User: How does a small helical binder grip a site where aromatic and aliphatic side chains lie among charged ones? It has to cover the greasy surface without stranding the charges. The target is a bacterial succinoglycan biosynthesis protein, and the binder has 72 residues.

Target sequence: MLTTTEAVAQSIVGQATVVDGDTLVVQERRIRLWGIDAPEAQQSCQGPDSKFQCGTEATWYLQGLVAGRGPATCVVKTVDRYKRLVAICQIQGRDLGAEMVRAGWALAFVRYSNDYVGDEAEARQARRGMWAGSFEAPWEWRASKRR

Starting binder: MSPELERVLEKARKRKKLSDAEYEELRSAAREALRTGNFNGFFRAMRRLLKGDANLASEFIVAMFADFFARR

The two are predicted to dock like this:
Amino acid sequence: MLTTTEAVAQSIVGQATVVDGDTLVVQERRIRLWGIDAPEAQQSCQGPDSKFQCGTEATWYLQGLVAGRGPATCVVKTVDRYKRLVAICQIQGRDLGAEMVRAGWALAFVRYSNDYVGDEAEARQARRGMWAGSFEAPWEWRASKRR
Amino acid sequence: MSPELERVLEKARKRKKLSDAEYEELRSAAREALRTGNFNGFFRAMRRLLKGDANLASEFIVAMFADFFARR
Repeated sequence: MLTTTEAVAQSIVGQATVVDGDTLVVQERRIRLWGIDAPEAQQSCQGPDSKFQCGTEATWYLQGLVAGRGPATCVVKTVDRYKRLVAICQIQGRDLGAEMVRAGWALAFVRYSNDYVGDEAEARQARRGMWAGSFEAPWEWRASKRR
Repeated sequence: MSPELERVLEKARKRKKLSDAEYEELRSAAREALRTGNFNGFFRAMRRLLKGDANLASEFIVAMFADFFARR
């Protein structure tokens, strides 16, 4: 008799490796951070004086949040169309998505969650990260590259 | 600043042959980021002064954030 239970969203715990500003690998599983959208790796933003590589800087910030800080604990919310786990991940009690948005290196992706809208308002008001200048939202930037 | 961050700052000075002004720029940007949590100036300085040295940038990121979280 087969007992089949599709993997219910659960915790995955392990050392995180950063792929980009909203994507990690934990236990060889690709994990998309829930409810946020970070600039793409090749994306640039407009700073107060000049353009800068905001995709690279978002990646650096997430690397800083995870490097040398012990295991990430990721609670899986869902699986996306590309079979990635979409999760809320914490390290030492800090929500990585919240930290990315509060620092201005990701936007709250309200299509999926309102969890981070307050963090985004804080980052915008303080002119942190991308909010120090102007930028295309990552979803708009991706659309422009398909043309 | 933590001893690790001081070590990485000195490593950057030597490896990239930073002038005193460039070294102080990088050091000042690091202190500002640690004080405020706003990393824009530090990332700008790091990108310009480390000139694409990915390994050194990684060491800097690790040391910076270790110091940053120790303060909070």

Reply: The target offers a helical surface that includes Trp60, Tyr61, Gly64 and Leu65, with Glu57, Arg69 and Arg94 nearby. The binder meets it with helices 3 and 4. All structures and binding outcomes here are computed predictions, not measurements. Each round is compared with the parent, meaning the best design so far.

User: What does Phe65Tyr/Phe68Tyr do to the binder?

Reply: Predicted affinity decreases sharply. In the parent's helix 4, Phe65 lies against target Tyr61, Gly64 and Leu65, while Phe68 only grazes that tyrosine. The variant has no reliably placed complex. Burying a hydroxyl on a nonpolar patch may be costly, but the two changes cannot be separated.

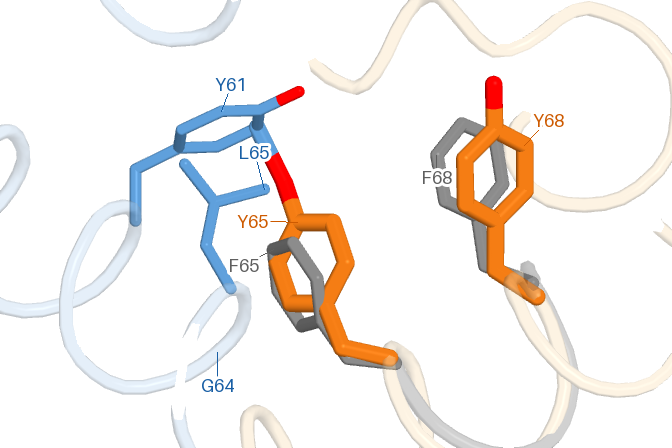
Phe65Tyr/Phe68Tyr by target Tyr61, Gly64 and Leu65, with old side chains gray, new ones orange and target residues blue. Throughout, dashed lines are the polar contacts of just the one model drawn; the text counts only contacts that most of the models share.

User: What about Phe43His/Ile61Met?

Reply: It ranks far lower. Phe43, in binder helix 3, nestles among target Glu57, Trp60, Tyr61 and Trp105. Histidine trades that packing for a hydrogen bond to the glutamate, and the binder shifts, though its Met61 still meets target Trp60. A polar bond seems a poor substitute for a well-enclosed hydrophobic ring.

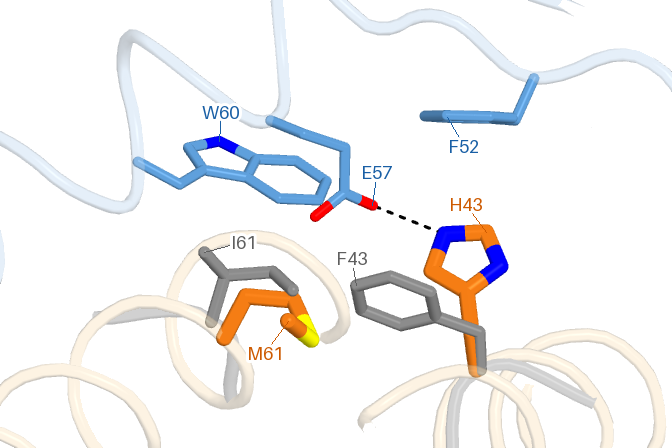
Phe43His/Ile61Met near target Phe52, Glu57 and Trp60, with the old binder overlaid on the new pose.

User: And Ala29Gly/Asp67Glu?

Reply: Predicted affinity increases, and this becomes the parent. Neither position, in helices 2 and 4 respectively, holds a lasting contact with the target before or after. Binder Arg47 gains packing against target Gln53, but the contacts do not clearly explain the improvement.

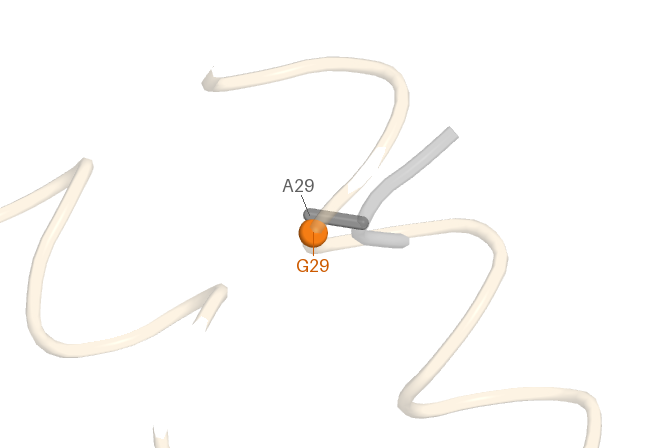
Ala29Gly, with no target residue near enough to draw.

User: How does Ala57Ile/Met64Leu/Ala66Asp fare?

Reply: It ranks higher, and all three helix 4 changes carry forward. Ile57 rests against target Trp60, which alanine hardly reaches, and Asp66 makes a new salt bridge with target Arg69. Binder position 64 stays off the interface, while Ile61 loses its packing against target Gln63. Either the added hydrophobic cover or the charge pairing could account for the gain.

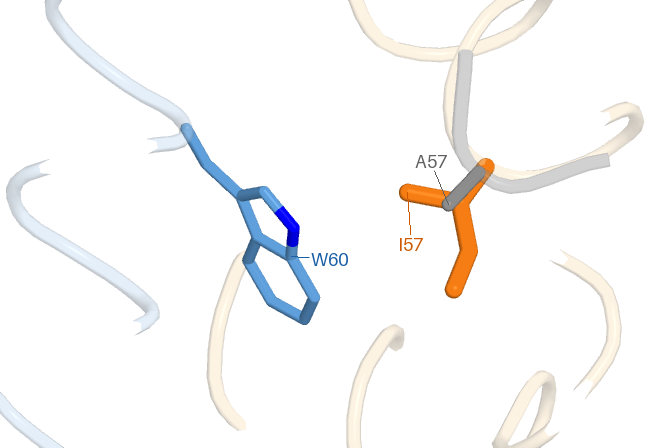
Ala57Ile beside target Trp60.

User: What happens with Ile61Val/Phe68Arg?

Reply: Predicted affinity decreases. Valine, a carbon shorter, merely brushes target Trp60, Gln63 and Gly64, whereas isoleucine packs against the tryptophan. Arg68 also gives up a faint contact with target Tyr61. Looser nonpolar packing is a plausible cause.

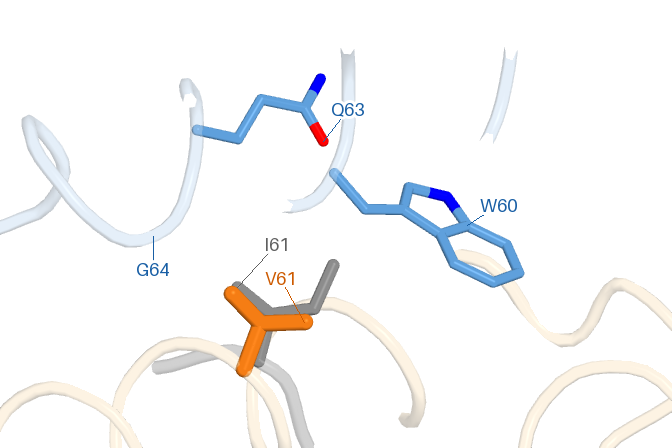
Ile61Val near target Trp60, Gln63 and Gly64.

User: And Phe43Leu/Asp66Gln?

Reply: This ranks far below the parent. Leu43 keeps target Glu57, Trp60 and Trp105 but no longer reaches Tyr61. Neutral Gln66 loses the salt bridge with target Arg69 and only skims target Gly68. Either loss may matter, and binder Ile61 regaining target Gln63 does not make up for them.

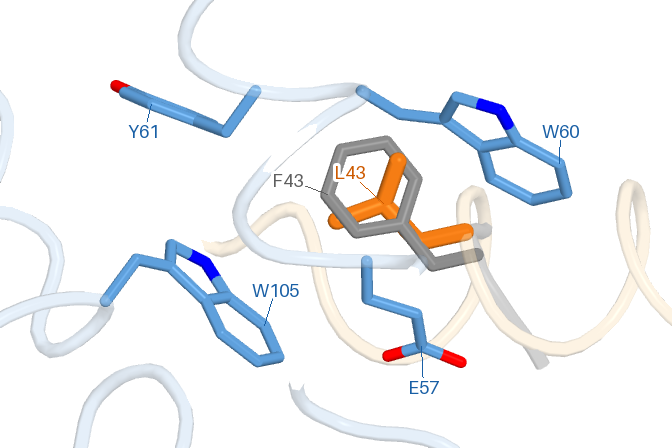
Phe43Leu among target Glu57, Trp60, Tyr61 and Trp105.

User: What does Phe60Leu/Phe69Leu give?

Reply: An increase in predicted affinity, so both changes join the parent. Binder position 60 has no sustained target contact either way. Near the end of helix 4, Phe69 lies against target Leu65 and Arg94, whereas Leu69 lies against target Arg69 and Arg94 and hydrogen bonds to Arg94 through its backbone. The smaller side chain may let the main chain approach, although Phe60Leu could contribute indirectly.

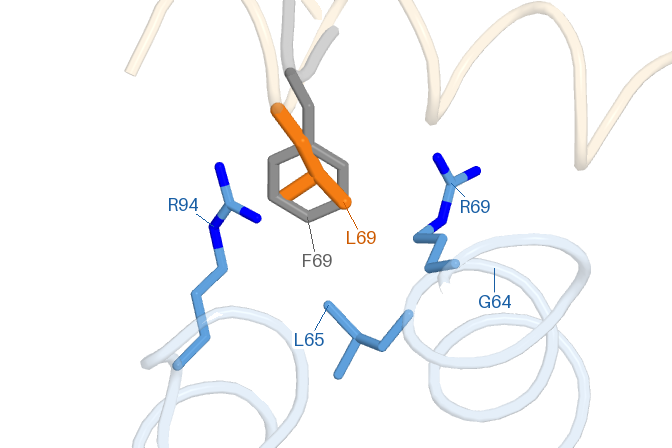
Phe69Leu with target Gly64, Leu65, Arg69 and Arg94.

User: How about Arg47Tyr/Phe65Tyr?

Reply: Predicted affinity decreases greatly. In helix 3, Tyr47 retains packing against target Gln53 and Trp60 but cannot replace arginine's salt bridge with target Glu57. Tyr65 keeps the old neighbours and adds target Arg69, while binder Leu69 loses its backbone hydrogen bond. The missing charge, the added hydroxyl or both may be responsible.

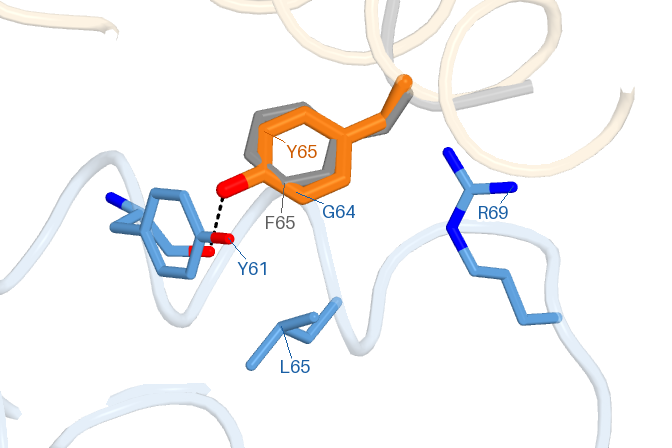
Phe65Tyr against target Tyr61, Gly64, Leu65 and Arg69.

User: And Phe43Ile/Leu69Gln?

Reply: It ranks much lower, with no dependable pose to inspect. Branched isoleucine may fit poorly where the flat ring meets the target's aromatics, and polar glutamine may not reproduce leucine's packing along target Arg69 and Arg94.

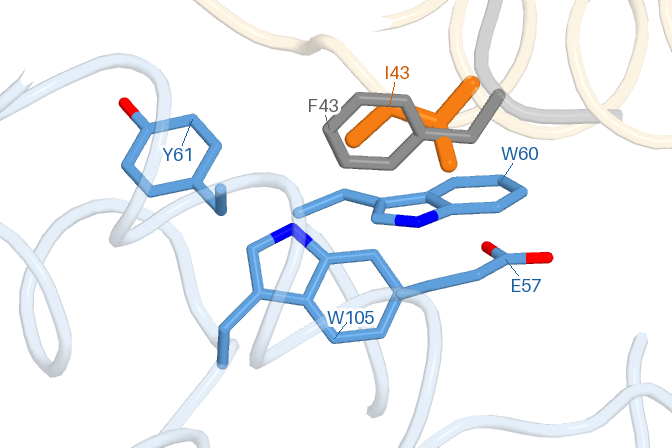
Phe43Ile with target Glu57, Trp60, Tyr61 and Trp105.

User: Where does Ile57Lys/Val62Asn/Asp66Ala land?

Reply: About level with the parent, which stays. Lys57 only grazes target Trp60, and Ala66 gives up the salt bridge with target Arg69. Binder position 62, in helix 4, keeps its hydrogen bond to that arginine, which uses the backbone. The contacts gained earlier at 57 and 66 thus look dispensable, unless these changes offset one another.

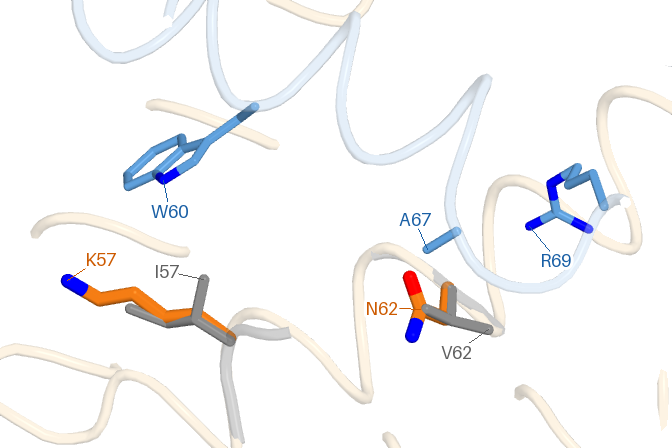
Val62Asn/Ile57Lys near target Trp60, Ala67 and Arg69.

User: What about Phe43Leu/Ile57Leu/Leu69Ile?

Reply: There is a large decrease in predicted affinity. Leu43 again misses target Tyr61, Leu57 lets go of target Trp60, and Ile69 loses both packing and hydrogen bonding with target Arg94. All three remain hydrophobic, which suggests that shape matters as well as greasiness.

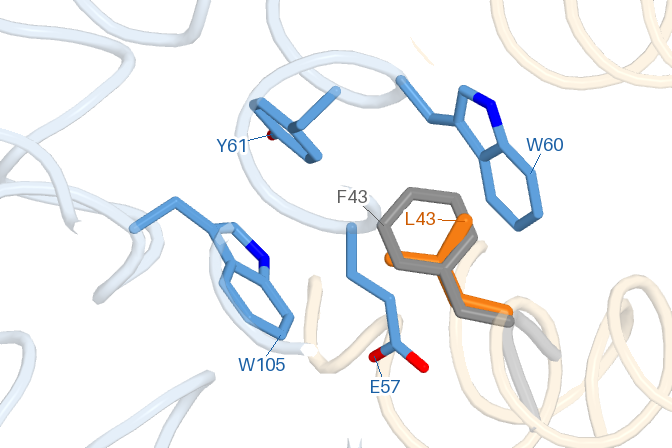
Phe43Leu beside target Glu57, Trp60, Tyr61 and Trp105.

User: And Asn38Asp/Ile61Val/Phe65Leu?

Reply: That ranks lower. In a binder loop, Asp38 loses asparagine's light touch on target residues 126 to 128. Val61 again loosens contact with target Trp60. The new leucine at 65 covers target Tyr61 and Gly64 but not target Leu65, and binder Leu69 slips off target Arg69. Thinner packing along helix 4 probably contributes.

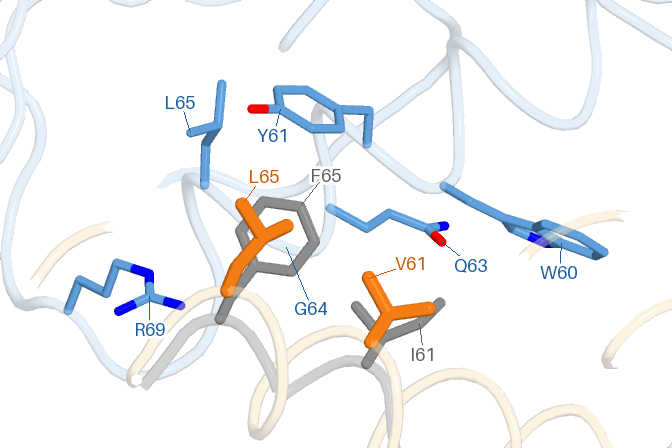
Phe65Leu/Ile61Val facing target Trp60, Tyr61, Gly64 and Leu65.

User: How does Phe68Leu/Leu69Phe compare?

Reply: Predicted affinity is essentially unchanged, and the parent is retained. Position 68 brushes target Tyr61 with either side chain. Phe69 adds packing against target Leu65 but loses the backbone bond to target Arg94. Elsewhere, binder Thr36 and Asn38 gain hydrogen bonds to target Arg128 and Arg127, so gains and losses may cancel.

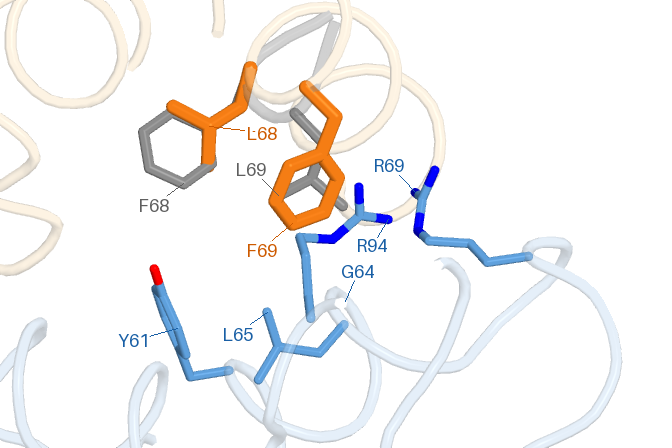
Leu69Phe/Phe68Leu near target Tyr61, Leu65, Arg69 and Arg94.

User: What comes of Phe43Tyr/Met46Ser/Leu69Ala?

Reply: It ranks far lower, and its placement is uncertain. In the parent, Met46 of helix 3 joins Phe43 against target Trp60. Serine and alanine would remove nonpolar surface from separate parts of the interface, while tyrosine would need room and a partner for its hydroxyl.

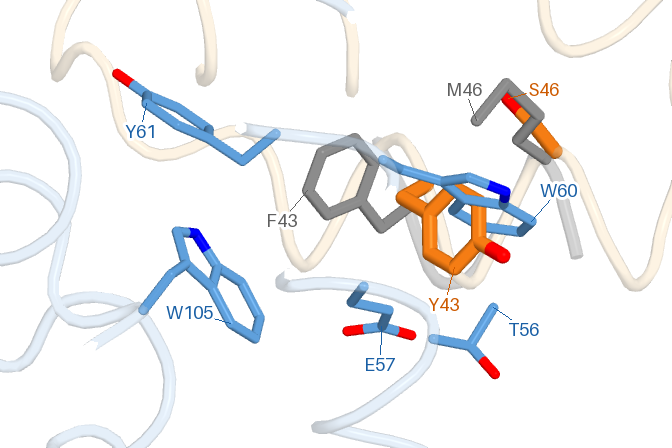
Phe43Tyr/Met46Ser overlaid on the parent's pose, by target Glu57, Trp60, Tyr61 and Trp105.

User: And Thr36Arg/Phe43Ile/Leu69Phe?

Reply: Predicted affinity decreases steeply, and no trustworthy pose emerges. Thr36, in helix 2, lightly touches target Arg128, so arginine there could be repelled. Since Phe69 is tolerated in other designs, suspicion falls more on that charge and on losing the Phe43 ring.

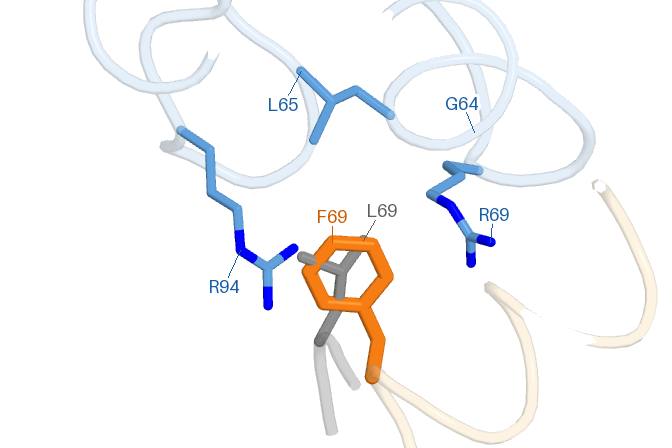
Leu69Phe by target Gly64, Leu65, Arg69 and Arg94.

User: What does Phe43Leu/Val62Tyr do?

Reply: The design ranks much lower. Tyr62 packs against target Leu65, Arg69 and Arg94 and hydrogen bonds to that leucine's backbone, but the binder shifts. Leu43 lacks the contacts with target Glu57 and Trp105, binder Phe39 and Phe65 leave target Tyr61, and binder Ile61 leaves target Trp60. New peripheral contacts apparently cannot repay a disrupted centre.

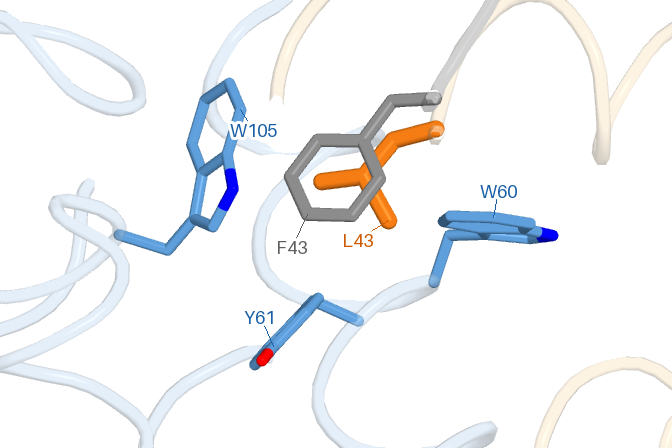
Phe43Leu near target Trp60, Tyr61 and Trp105, with the old binder superimposed on the new pose.

User: How about Phe43Tyr/Phe65Glu?

Reply: A large decrease in predicted affinity follows, without a credible bound arrangement. Glutamate would put a charge on the patch formed by target Tyr61, Gly64 and Leu65, where shedding water is likely costly. Tyr43 may also crowd its aromatic neighbours.

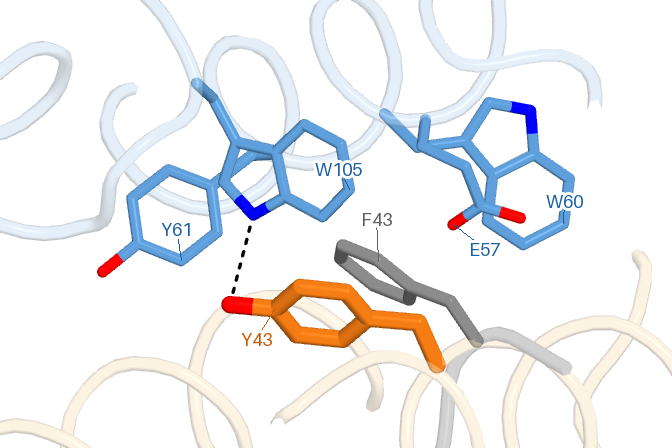
Phe43Tyr among target Glu57, Trp60, Tyr61 and Trp105.

User: And Arg47Lys/Phe65Asn?

Reply: It ranks lower. Lys47 keeps the positive charge yet loses the salt bridge with target Glu57, and only skims target Gln53 and Trp60. Asn65 packs against target Gly64 alone. New hydrogen bonds from binder Thr36 and Asn38 to target Arg128 and Arg127 may soften these losses.

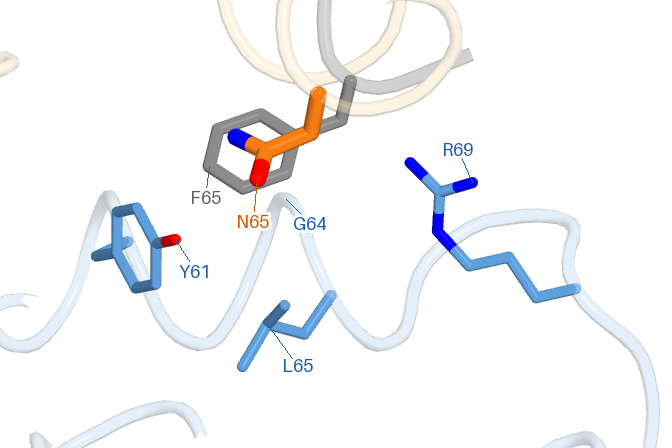
Phe65Asn facing target Tyr61, Gly64, Leu65 and Arg69.

User: Which design is best overall?

Reply: The one carrying Ala29Gly/Ala57Ile/Phe60Leu/Met64Leu/Ala66Asp/Asp67Glu/Phe69Leu. It ranks far higher than the start, and its interface is predicted with confidence.

Final binder: MSPELERVLEKARKRKKLSDAEYEELRSGAREALRTGNFNGFFRAMRRLLKGDANLISELIVALFDEFLARR

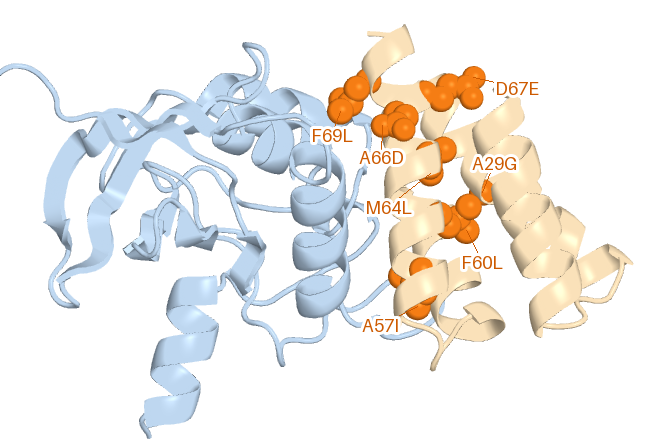
The whole final complex, with the target pale blue, the binder pale orange and side chains that differ from the start as orange spheres.

User: So what does this target want from a binder?

Reply: The predictions favor a closely fitted hydrophobic centre, though no round isolates a single change. Binder Phe43 has the strongest case, since every design with histidine, leucine, isoleucine or tyrosine there ranks far lower. Phe65 is favored over target Tyr61, Gly64 and Leu65, and Ile61 against target Trp60. Binder Phe39 and Met46 complete the cover of those two target rings.

Around that centre, the predictions favor Arg47 paired with target Glu57, and Leu69 with its backbone bonded to target Arg94, though phenylalanine there can rank similarly. Binder Asn40 and Arg72 add polar links to target Gly129 and Glu99, but their worth is untested, and Arg72 also sits near the like charge of target Arg102. Binder positions 57 and 66 appear more forgiving.

The changes to avoid, by these predictions, are shrinking the central side chains, adding hydroxyls or other polar groups at binder positions 43 and 65, and gaining contacts at the rim at the expense of packing on target Trp60 and Tyr61.